The target was L-rhamnose mutarotase from Victivallis.

Target sequence: MRNAFLLKLRPGCAEEYRRRHAAIWPDMLRALRNAGVADYTIWLDSRSGTLFAQRIVAAPERLDALRRDPVFQRWQESMAELLEPDPDGCGPSTVPLEELFHLD

Starting binder sequence: GSSSSENDFNKSDMLELIRNRIEYAKRYLAEVEAAGDTATAAIVAARIEELKQLYYAIDALDEDDEDFDDALDELMDEVFDLIDNMYF

The two are predicted to dock like this:
Amino acid sequence: MRNAFLLKLRPGCAEEYRRRHAAIWPDMLRALRNAGVADYTIWLDSRSGTLFAQRIVAAPERLDALRRDPVFQRWQESMAELLEPDPDGCGPSTVPLEELFHLD
Amino acid sequence: GSSSSENDFNKSDMLELIRNRIEYAKRYLAEVEAAGDTATAAIVAARIEELKQLYYAIDALDEDDEDFDDALDELMDEVFDLIDNMYF
């Protein structure tokens, strides 16, 4: 099942965001794969700072359980400073997207 | 100590997570206050208080209680409902 969402970079953070993902922790990659995440791609609209993320979710329960993985949470915390906050301030804003069309 | 919590957050992990999220929220609160956005500031301040209450509730759990694992699991769900974001 494909899943997609938007994030927003804070101003000036695109290069650091790219650099940190190029150096993504091996344990974080392992956690993503163990959670059934595949074909994960993040795109940037550099004019707006909007990030578009799309992935295959093979195991929704395992993906949900990832939020209780300490490696996952430490990764989230390390990246949060680069991202625009949710209006309630508890973490970066995420906007889930609805798939309207797909062609294999 | 329950075997059902292997590979998961323990009490110490949850307290550290909440502490870090409070600090994140405090930094954002300072930004919105500096911008004069009093409505957002009120929302963020309320969220900080909610996180503090969850921190105290989890911190108060006795690891030796028979109900410890269930009580922690319920409070963890409350934390994740409050801060739920799945970005990476």
């Amino acid at each position: 099942m494909r899943n997609a969402f938007l994030l927003k970079l804070r101003p000036g953070c695109a290069e650091e965001y790219r650099r940190r993902h190029a150096a993504i922790w091996p344990d974080m990659l392992r956690a993503l794969r163990n959670a059934g995440v595949a074909d994960y791609t993040i795109w940037l609209d550099s004019r707006s700072g909007t990030l578009f993320a799309q992935r295959i979710v093979a195991a929704p329960e395992r993906l949900d359980a990832l939020r209780r993985d300490p490696v996952f949470q430490r990764w989230q915390e390390s990246m949060a400073e680069l991202l625009e906050p949710d209006p309630d301030g508890c973490g970066p804003s995420t906007v889930p997207l609805e798939e309207l069309f797909h062609l294999d | 100590g329950s075997s059902s919590s292997e590979n998961d957050f323990n009490k110490s992990d949850m307290l550290e997570l909440i502490r870090n999220r409070i600090e994140y929220a405090k930094r954002y609160l300072a930004e919105v206050e500096a911008a004069g956005d009093t409505a957002t500031a009120a929302i963020v301040a309320a969220r900080i208080e909610e996180l503090k209450q969850l921190y105290y509730a989890i911190d108060a759990l006795d690891e030796d209680d028979e109900d410890f694992d269930d009580a922690l699991d319920e409070l963890m769900d409350e934390v994740f409902d409050l801060i739920d974001n799945m970005y990476f």

All structures and binding effects described here were computed, and none was measured.

Candidate 1 was F9L/I83M/D84G/Y87F. Binder F9 lay against target R68, D69, P70 and Q73, I83 touched C90, D84 had no stable partner, and Y87 sat among L7, Q76, L83, P92 and T94. With these substitutions, predicted binding improved, and the candidate became the current lead. L9 kept the backbone hydrogen bond to target R68, while F87 left T94 and added M79 and A80. Dropping the hydroxyl may have suited this largely nonpolar site, though its effect was not isolated.

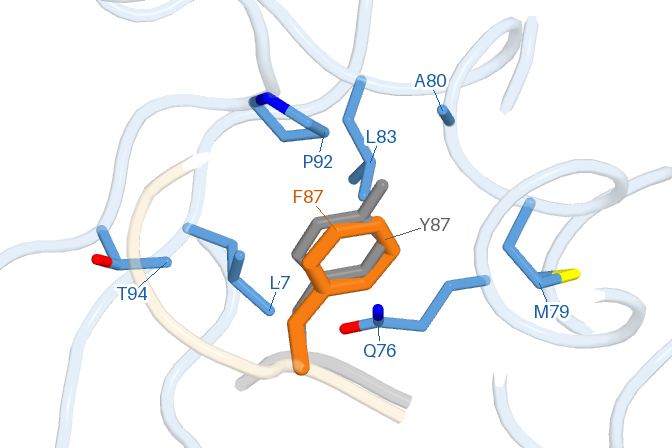
Y87F beside target L7, Q76, M79, A80 and P92, with the old side chain gray, the new one orange and target residues blue. Dashes in these pictures mark polar contacts in a single prediction; the description keeps to bonds found in a majority of the models.

Candidate 2 was D13E/E74A/F80L/M83I. Binder D13 grazed target P70, E74 had no stable partner, F80 rested on R67 and R68, and M83 brushed C90 and G91. In silico, affinity was on par with the current lead, which stayed. E13 reached P70 more fully while L80 kept only R67, so small gains and losses may have cancelled.

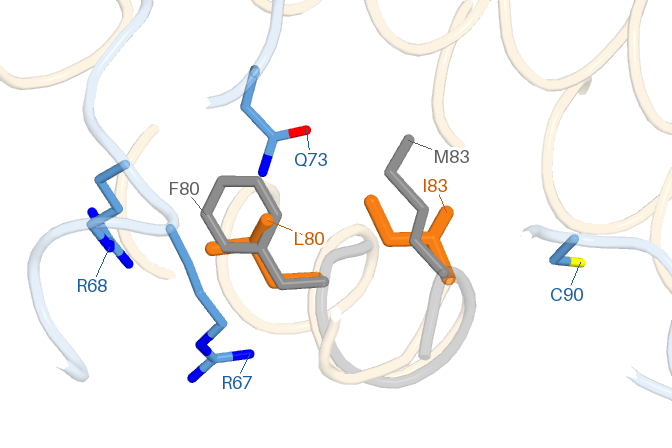
F80L/M83I with target R67, R68, Q73 and C90.

Candidate 3 was L9N/V44A/N85V/F87Y. Binder L9 held target R68 and P70, V44 skimmed P87, N85 hydrogen-bonded to T94, and F87 occupied the site around L7 and Q76. The substitutions undermined the modelled interaction. V85 and Y87 both reached target F5, but N9 and A44 had no lasting contact. Releasing the R68 loop was a plausible cost.

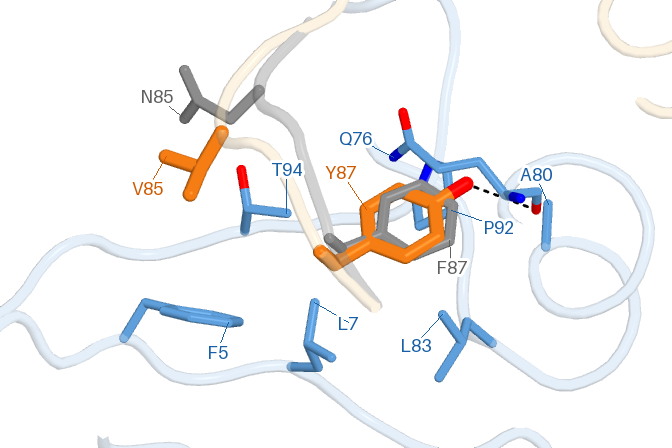
N85V/F87Y with target F5, L7, Q76 and T94.

Candidate 4 was L9M/L17R/R21Q/E31L. Binder L9 lay on target R68 and P70, L17 touched Q73, R21 bonded to the C90 backbone, and E31 paired with R10. Relative to the current lead, the predicted interaction was neither stronger nor weaker. M9 spread onto target D69 and Q73, R17 hydrogen-bonded to Q73, and Q21 preserved the C90 bond. The additions may have offset the lost R10 salt bridge.

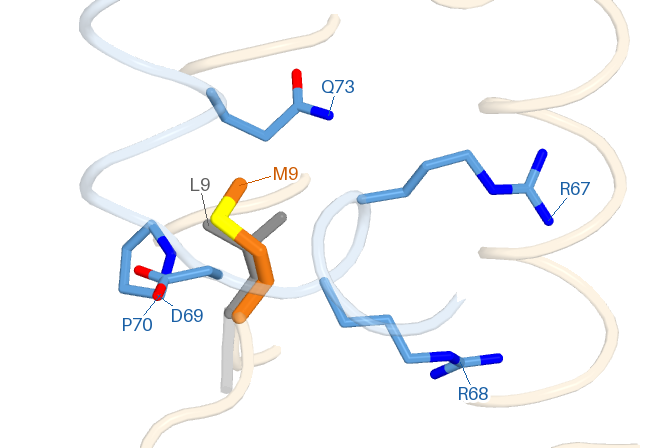
L9M with target R68, D69, P70 and Q73.

Candidate 5 was D8R/M76W/L82Y/M86W. Binder D8 grazed target R68 and P70, M76 leaned on R68, L82 brushed G89 and C90, and M86 nestled among L63, L66, R67 and F72. When these were introduced, predicted binding weakened. R8 brought positive charge close to target R68, W76 scarcely reached it, and W86 kept only R67. Repulsion and poorly fitting rings could both have contributed.

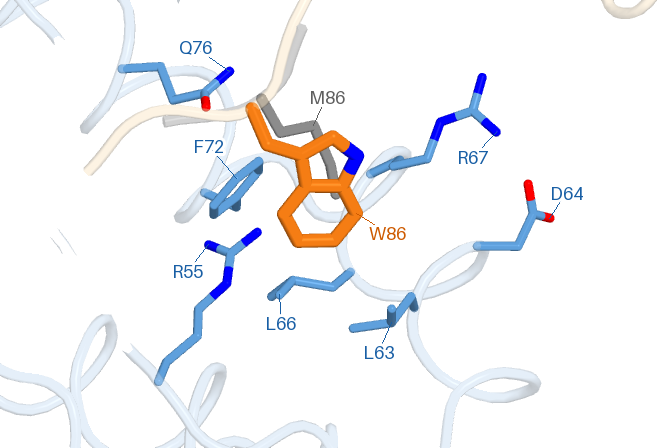
M86W with target L63, L66, R67 and F72.

Candidate 6 was Y28L/T40I/M86Y. Binder Y28 covered target P85 and P87, T40 touched P87, and M86 filled the patch around L63 and F72. Computed affinity declined relative to the current lead. I40 retained P87, but L28 lost it, and Y86 moved to target F5 and T94. Flexible methionine perhaps fitted the hydrophobic patch better than a rigid ring.

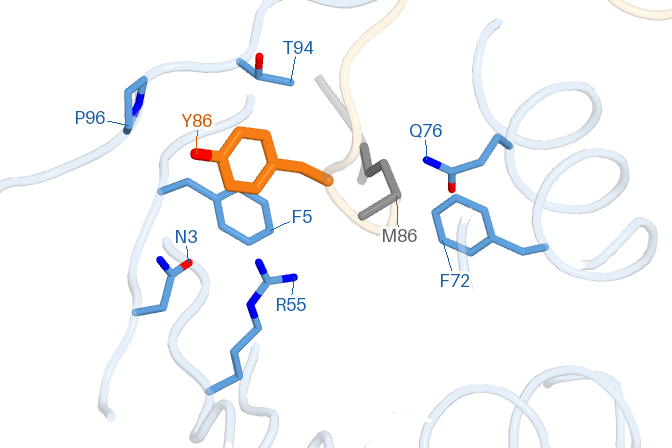
M86Y with target F5, F72, Q76 and T94.

Candidate 7 was L51F/F80L. Binder L51 touched target C90, and F80 lay across R67 and R68. The pair left the modelled interaction undisturbed and was not kept. F51 still met C90 and L80 still met R67, suggesting that both positions accepted nonpolar side chains of either size.

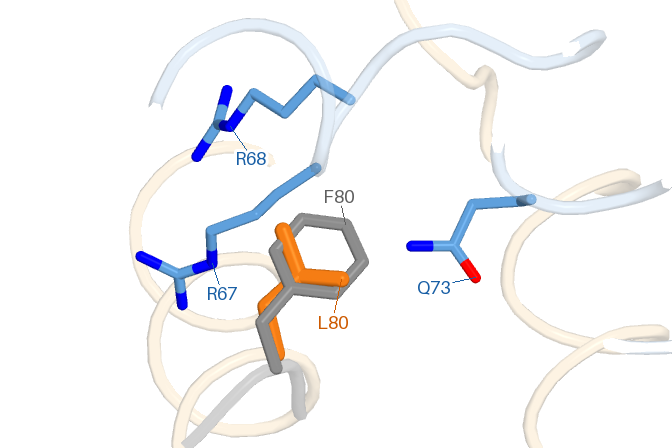
F80L with target R67, R68 and Q73.

Candidate 8 was R21Q/Y28M/F80L/N85T. Binder R21 engaged target C90, Y28 covered P85 and P87, F80 met R67 and R68, and N85 bonded to T94. These made the predicted interaction weaker than the current lead's. Q21, M28 and L80 kept much of their footing, but T85 swung to target R67, and binder M86 left L63, R67 and F72. That rearrangement of the binder's tail was a likely cause.

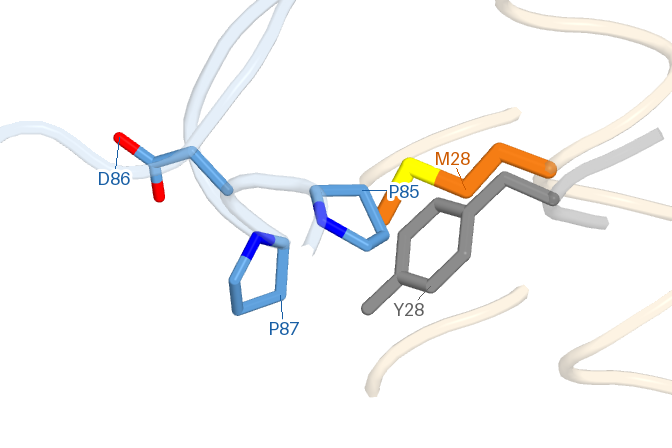
Y28M with target P85, D86 and P87.

Candidate 9 was E31D/R47L/L51I/D81W. Binder E31 paired with target R10, R47 bonded to the D88 backbone, R47 and L51 touched C90, and D81 grazed R67. With them in place, predicted binding weakened sharply. The complex could not be modelled reliably, so contacts offered no explanation, although leucine could not have supplied arginine's side-chain hydrogen bond.

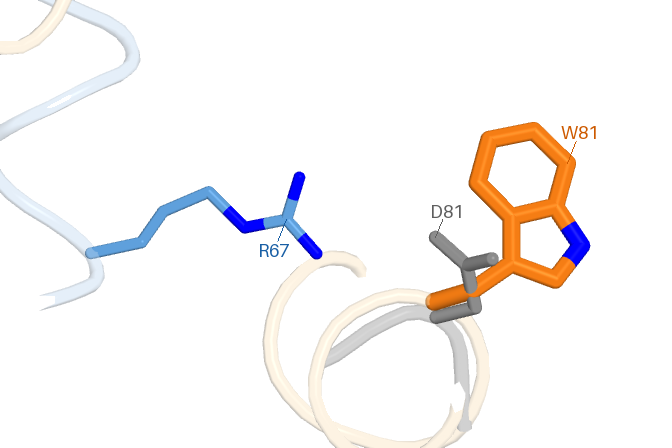
D81W beside target R67, with the variant laid onto the current lead's pose.

Candidate 10 was N7D/L9M/F80L/F87W. Binder N7 skimmed target residues 68–70, L9 held R68 and P70, F80 met R67 and R68, and F87 sat among L7, Q76, M79, A80, L83 and P92. In silico, affinity matched the current lead's. M9 kept the backbone bond to R68, and W87 traded target M79, A80 and L83 for F5 and G91. The site apparently had room for a larger aromatic.

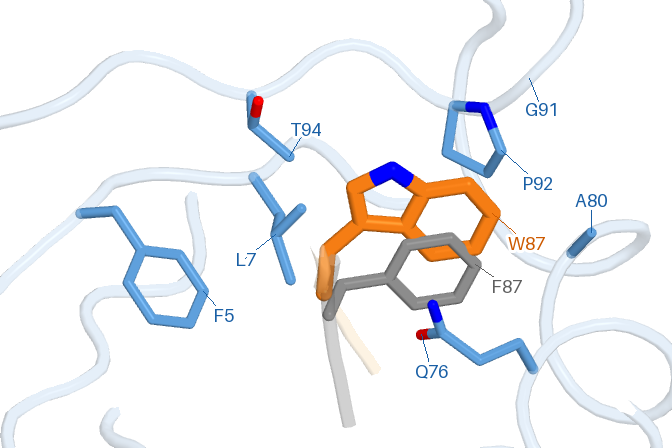
F87W with target F5, L7, Q76, G91 and P92.

Candidate 11 was L9Y/M83Y/F87Q. Binder L9 bonded to the backbone of target R68, M83 brushed C90 and G91, and F87 filled the site beside L7 and Q76. The substitutions severely undermined the modelled interaction. Y83 pressed closer to C90 and G91, but Y9 lost the backbone bond and Q87 touched only F5 and T94. A polar amide probably could not replace the ring's hydrophobic packing.

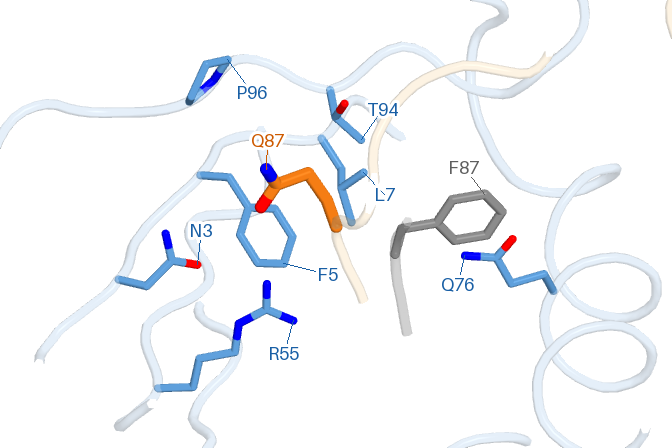
F87Q with target F5, L7, Q76 and T94.

Candidate 12 was L9P/N20S/Y28F/I43T. Binder L9 held target R68 and P70, N20 bonded to E77, Y28 covered P85 and P87, and I43 touched D88. The predicted interaction was about as strong as the current lead's. S20, F28 and T43 retained those partners. P9 touched R68 without the backbone bond, so that bond seemed dispensable here, perhaps because binder L82 gained one to target C90.

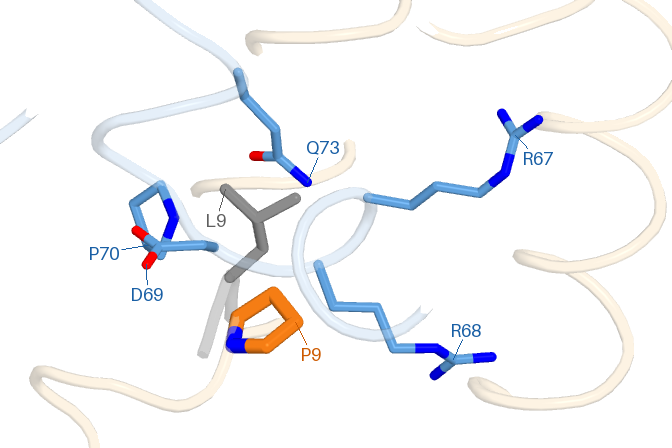
L9P with target R68, D69 and P70.

Candidate 13 was Y28F/I43F/R47Y/M86T. Binder Y28 covered target P85 and P87, I43 and R47 engaged D88, and M86 occupied the patch around L63 and F72. When these were introduced, predicted binding fell steeply. The binder shifted on the target, Y47 lacked the D88 hydrogen bond, binder R21 released C90, and T86 moved to F5 and T94. Loosening both the target's 88–90 loop and the hydrophobic patch may have been responsible.

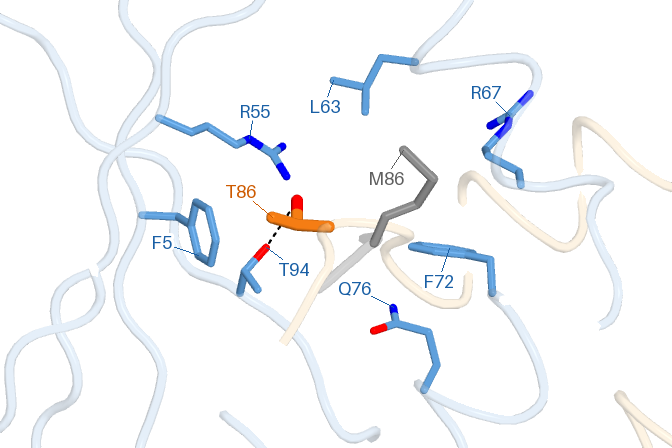
M86T with target F5, L63, F72, Q76 and T94.

Candidate 14 was D13E/A25L/A39E. Binder D13 grazed target P70, A25 touched C90, and A39 had no stable partner. Computed affinity improved, and this became the current lead. E13 settled onto P70, L25 lay against C90, and E39 stayed clear of the target. Since D13E had also appeared in a neutral candidate, fuller packing by leucine was a plausible but unproven explanation.

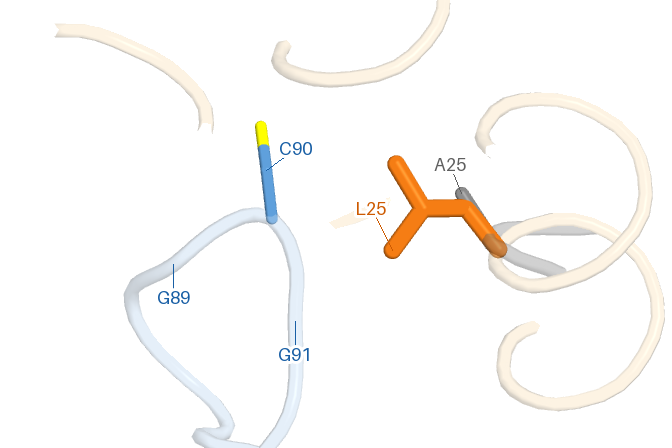
A25L with target G89, C90 and G91.

Candidate 15 was L17K/M76A. Binder L17 lay against target Q73 and E77, and M76 against R68. The pair greatly undermined the modelled interaction. K17 gained a hydrogen bond to Q73 and a salt bridge to E77, but binder N20 lost its E77 bond and A76 hardly reached R68. Exposed salt bridges often add little, and this one may not have repaid the lost methionine packing.

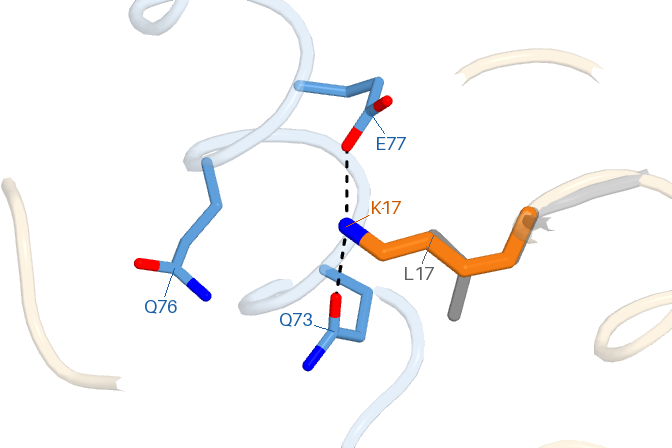
L17K with target Q73, Q76 and E77.

Candidate 16 was L9H/D77W/F87A/F88L. Binder L9 held target R68 and P70, D77 paired with R68, F87 met Q76, A80, L83 and P92, and F88 met L32, Y40 and F72. These made the predicted interaction much weaker. H9 and A87 made only glancing contacts, and W77 gave up the salt bridge. L88 found new partners, including target H21, I24 and W75, but apparently could not compensate.

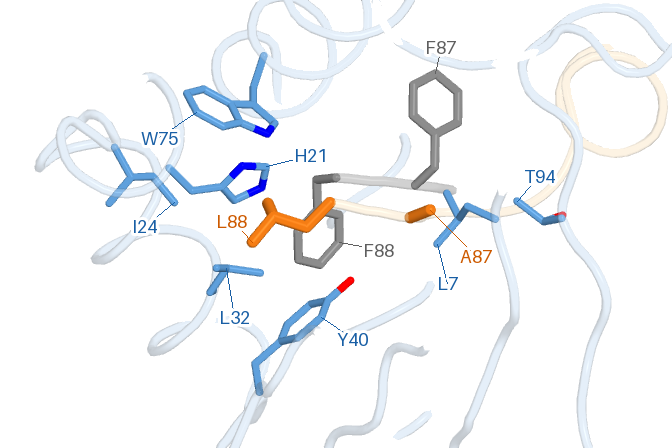
F87A/F88L with target L7, H21, L32, Y40 and W75.

Candidate 17 was S4R/F80L. Binder S4 had no stable partner, and F80 rested on target R67 and R68. With both introduced, predicted binding improved, and the candidate became the current lead. R4 only brushed R68, L80 kept R67, and in the tail binder M86 gained target Q76 and F87 gained F5. F80L had appeared earlier without a gain, and the contacts did not clearly explain this one.

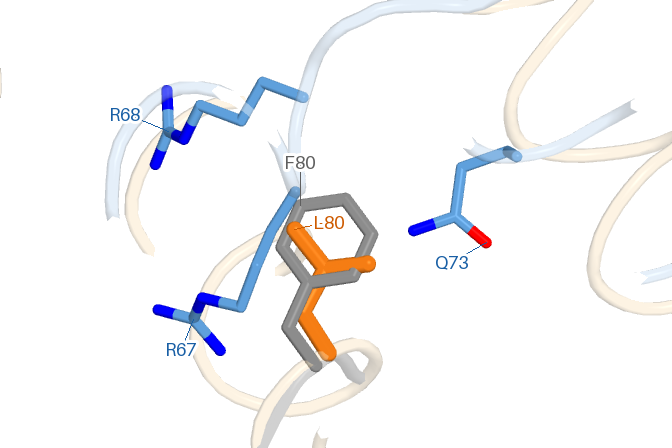
F80L with target R67, R68 and Q73.

Candidate 17 was the best overall, predicted to bind far better than the start, with a confidently modelled interface. It carried S4R/F9L/D13E/A25L/A39E/F80L/I83M/D84G/Y87F.

Final binder sequence: GSSRSENDLNKSEMLELIRNRIEYLKRYLAEVEAAGDTETAAIVAARIEELKQLYYAIDALDEDDEDFDDALDELMDEVLDLMGNMFF

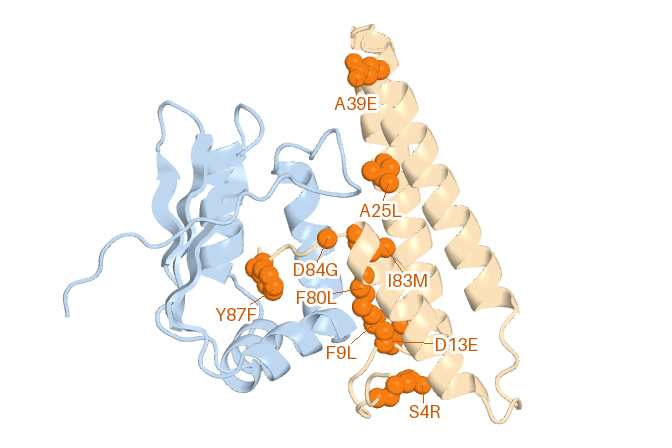
The final complex, with the target pale blue, the binder pale orange and side chains that differ from the start as orange spheres.

The predictions favored a hydrophobic binder tail with methionine at 86, phenylalanine at 87 and the original F88. Its exact placement varied, and in the final model F87 met target F5, R55, L63 and F72, while F88 met L32, Y40 and W75. Around target R67 and R68, they favored acidic binder residues at 8, 73, 77 and 81, with nonpolar packing from L9, M76 and L80. Along the target's 85–91 loop, they favored hydrogen-bond donors at binder 21 and 47, leucine at 25 and an aromatic at 28.

Candidates were predicted to bind worse whenever they replaced binder M76, M86 or R47, put glutamine or alanine at 87, or placed arginine at 8 beside target R68. Each of these came with other substitutions, so they were patterns to avoid rather than isolated effects.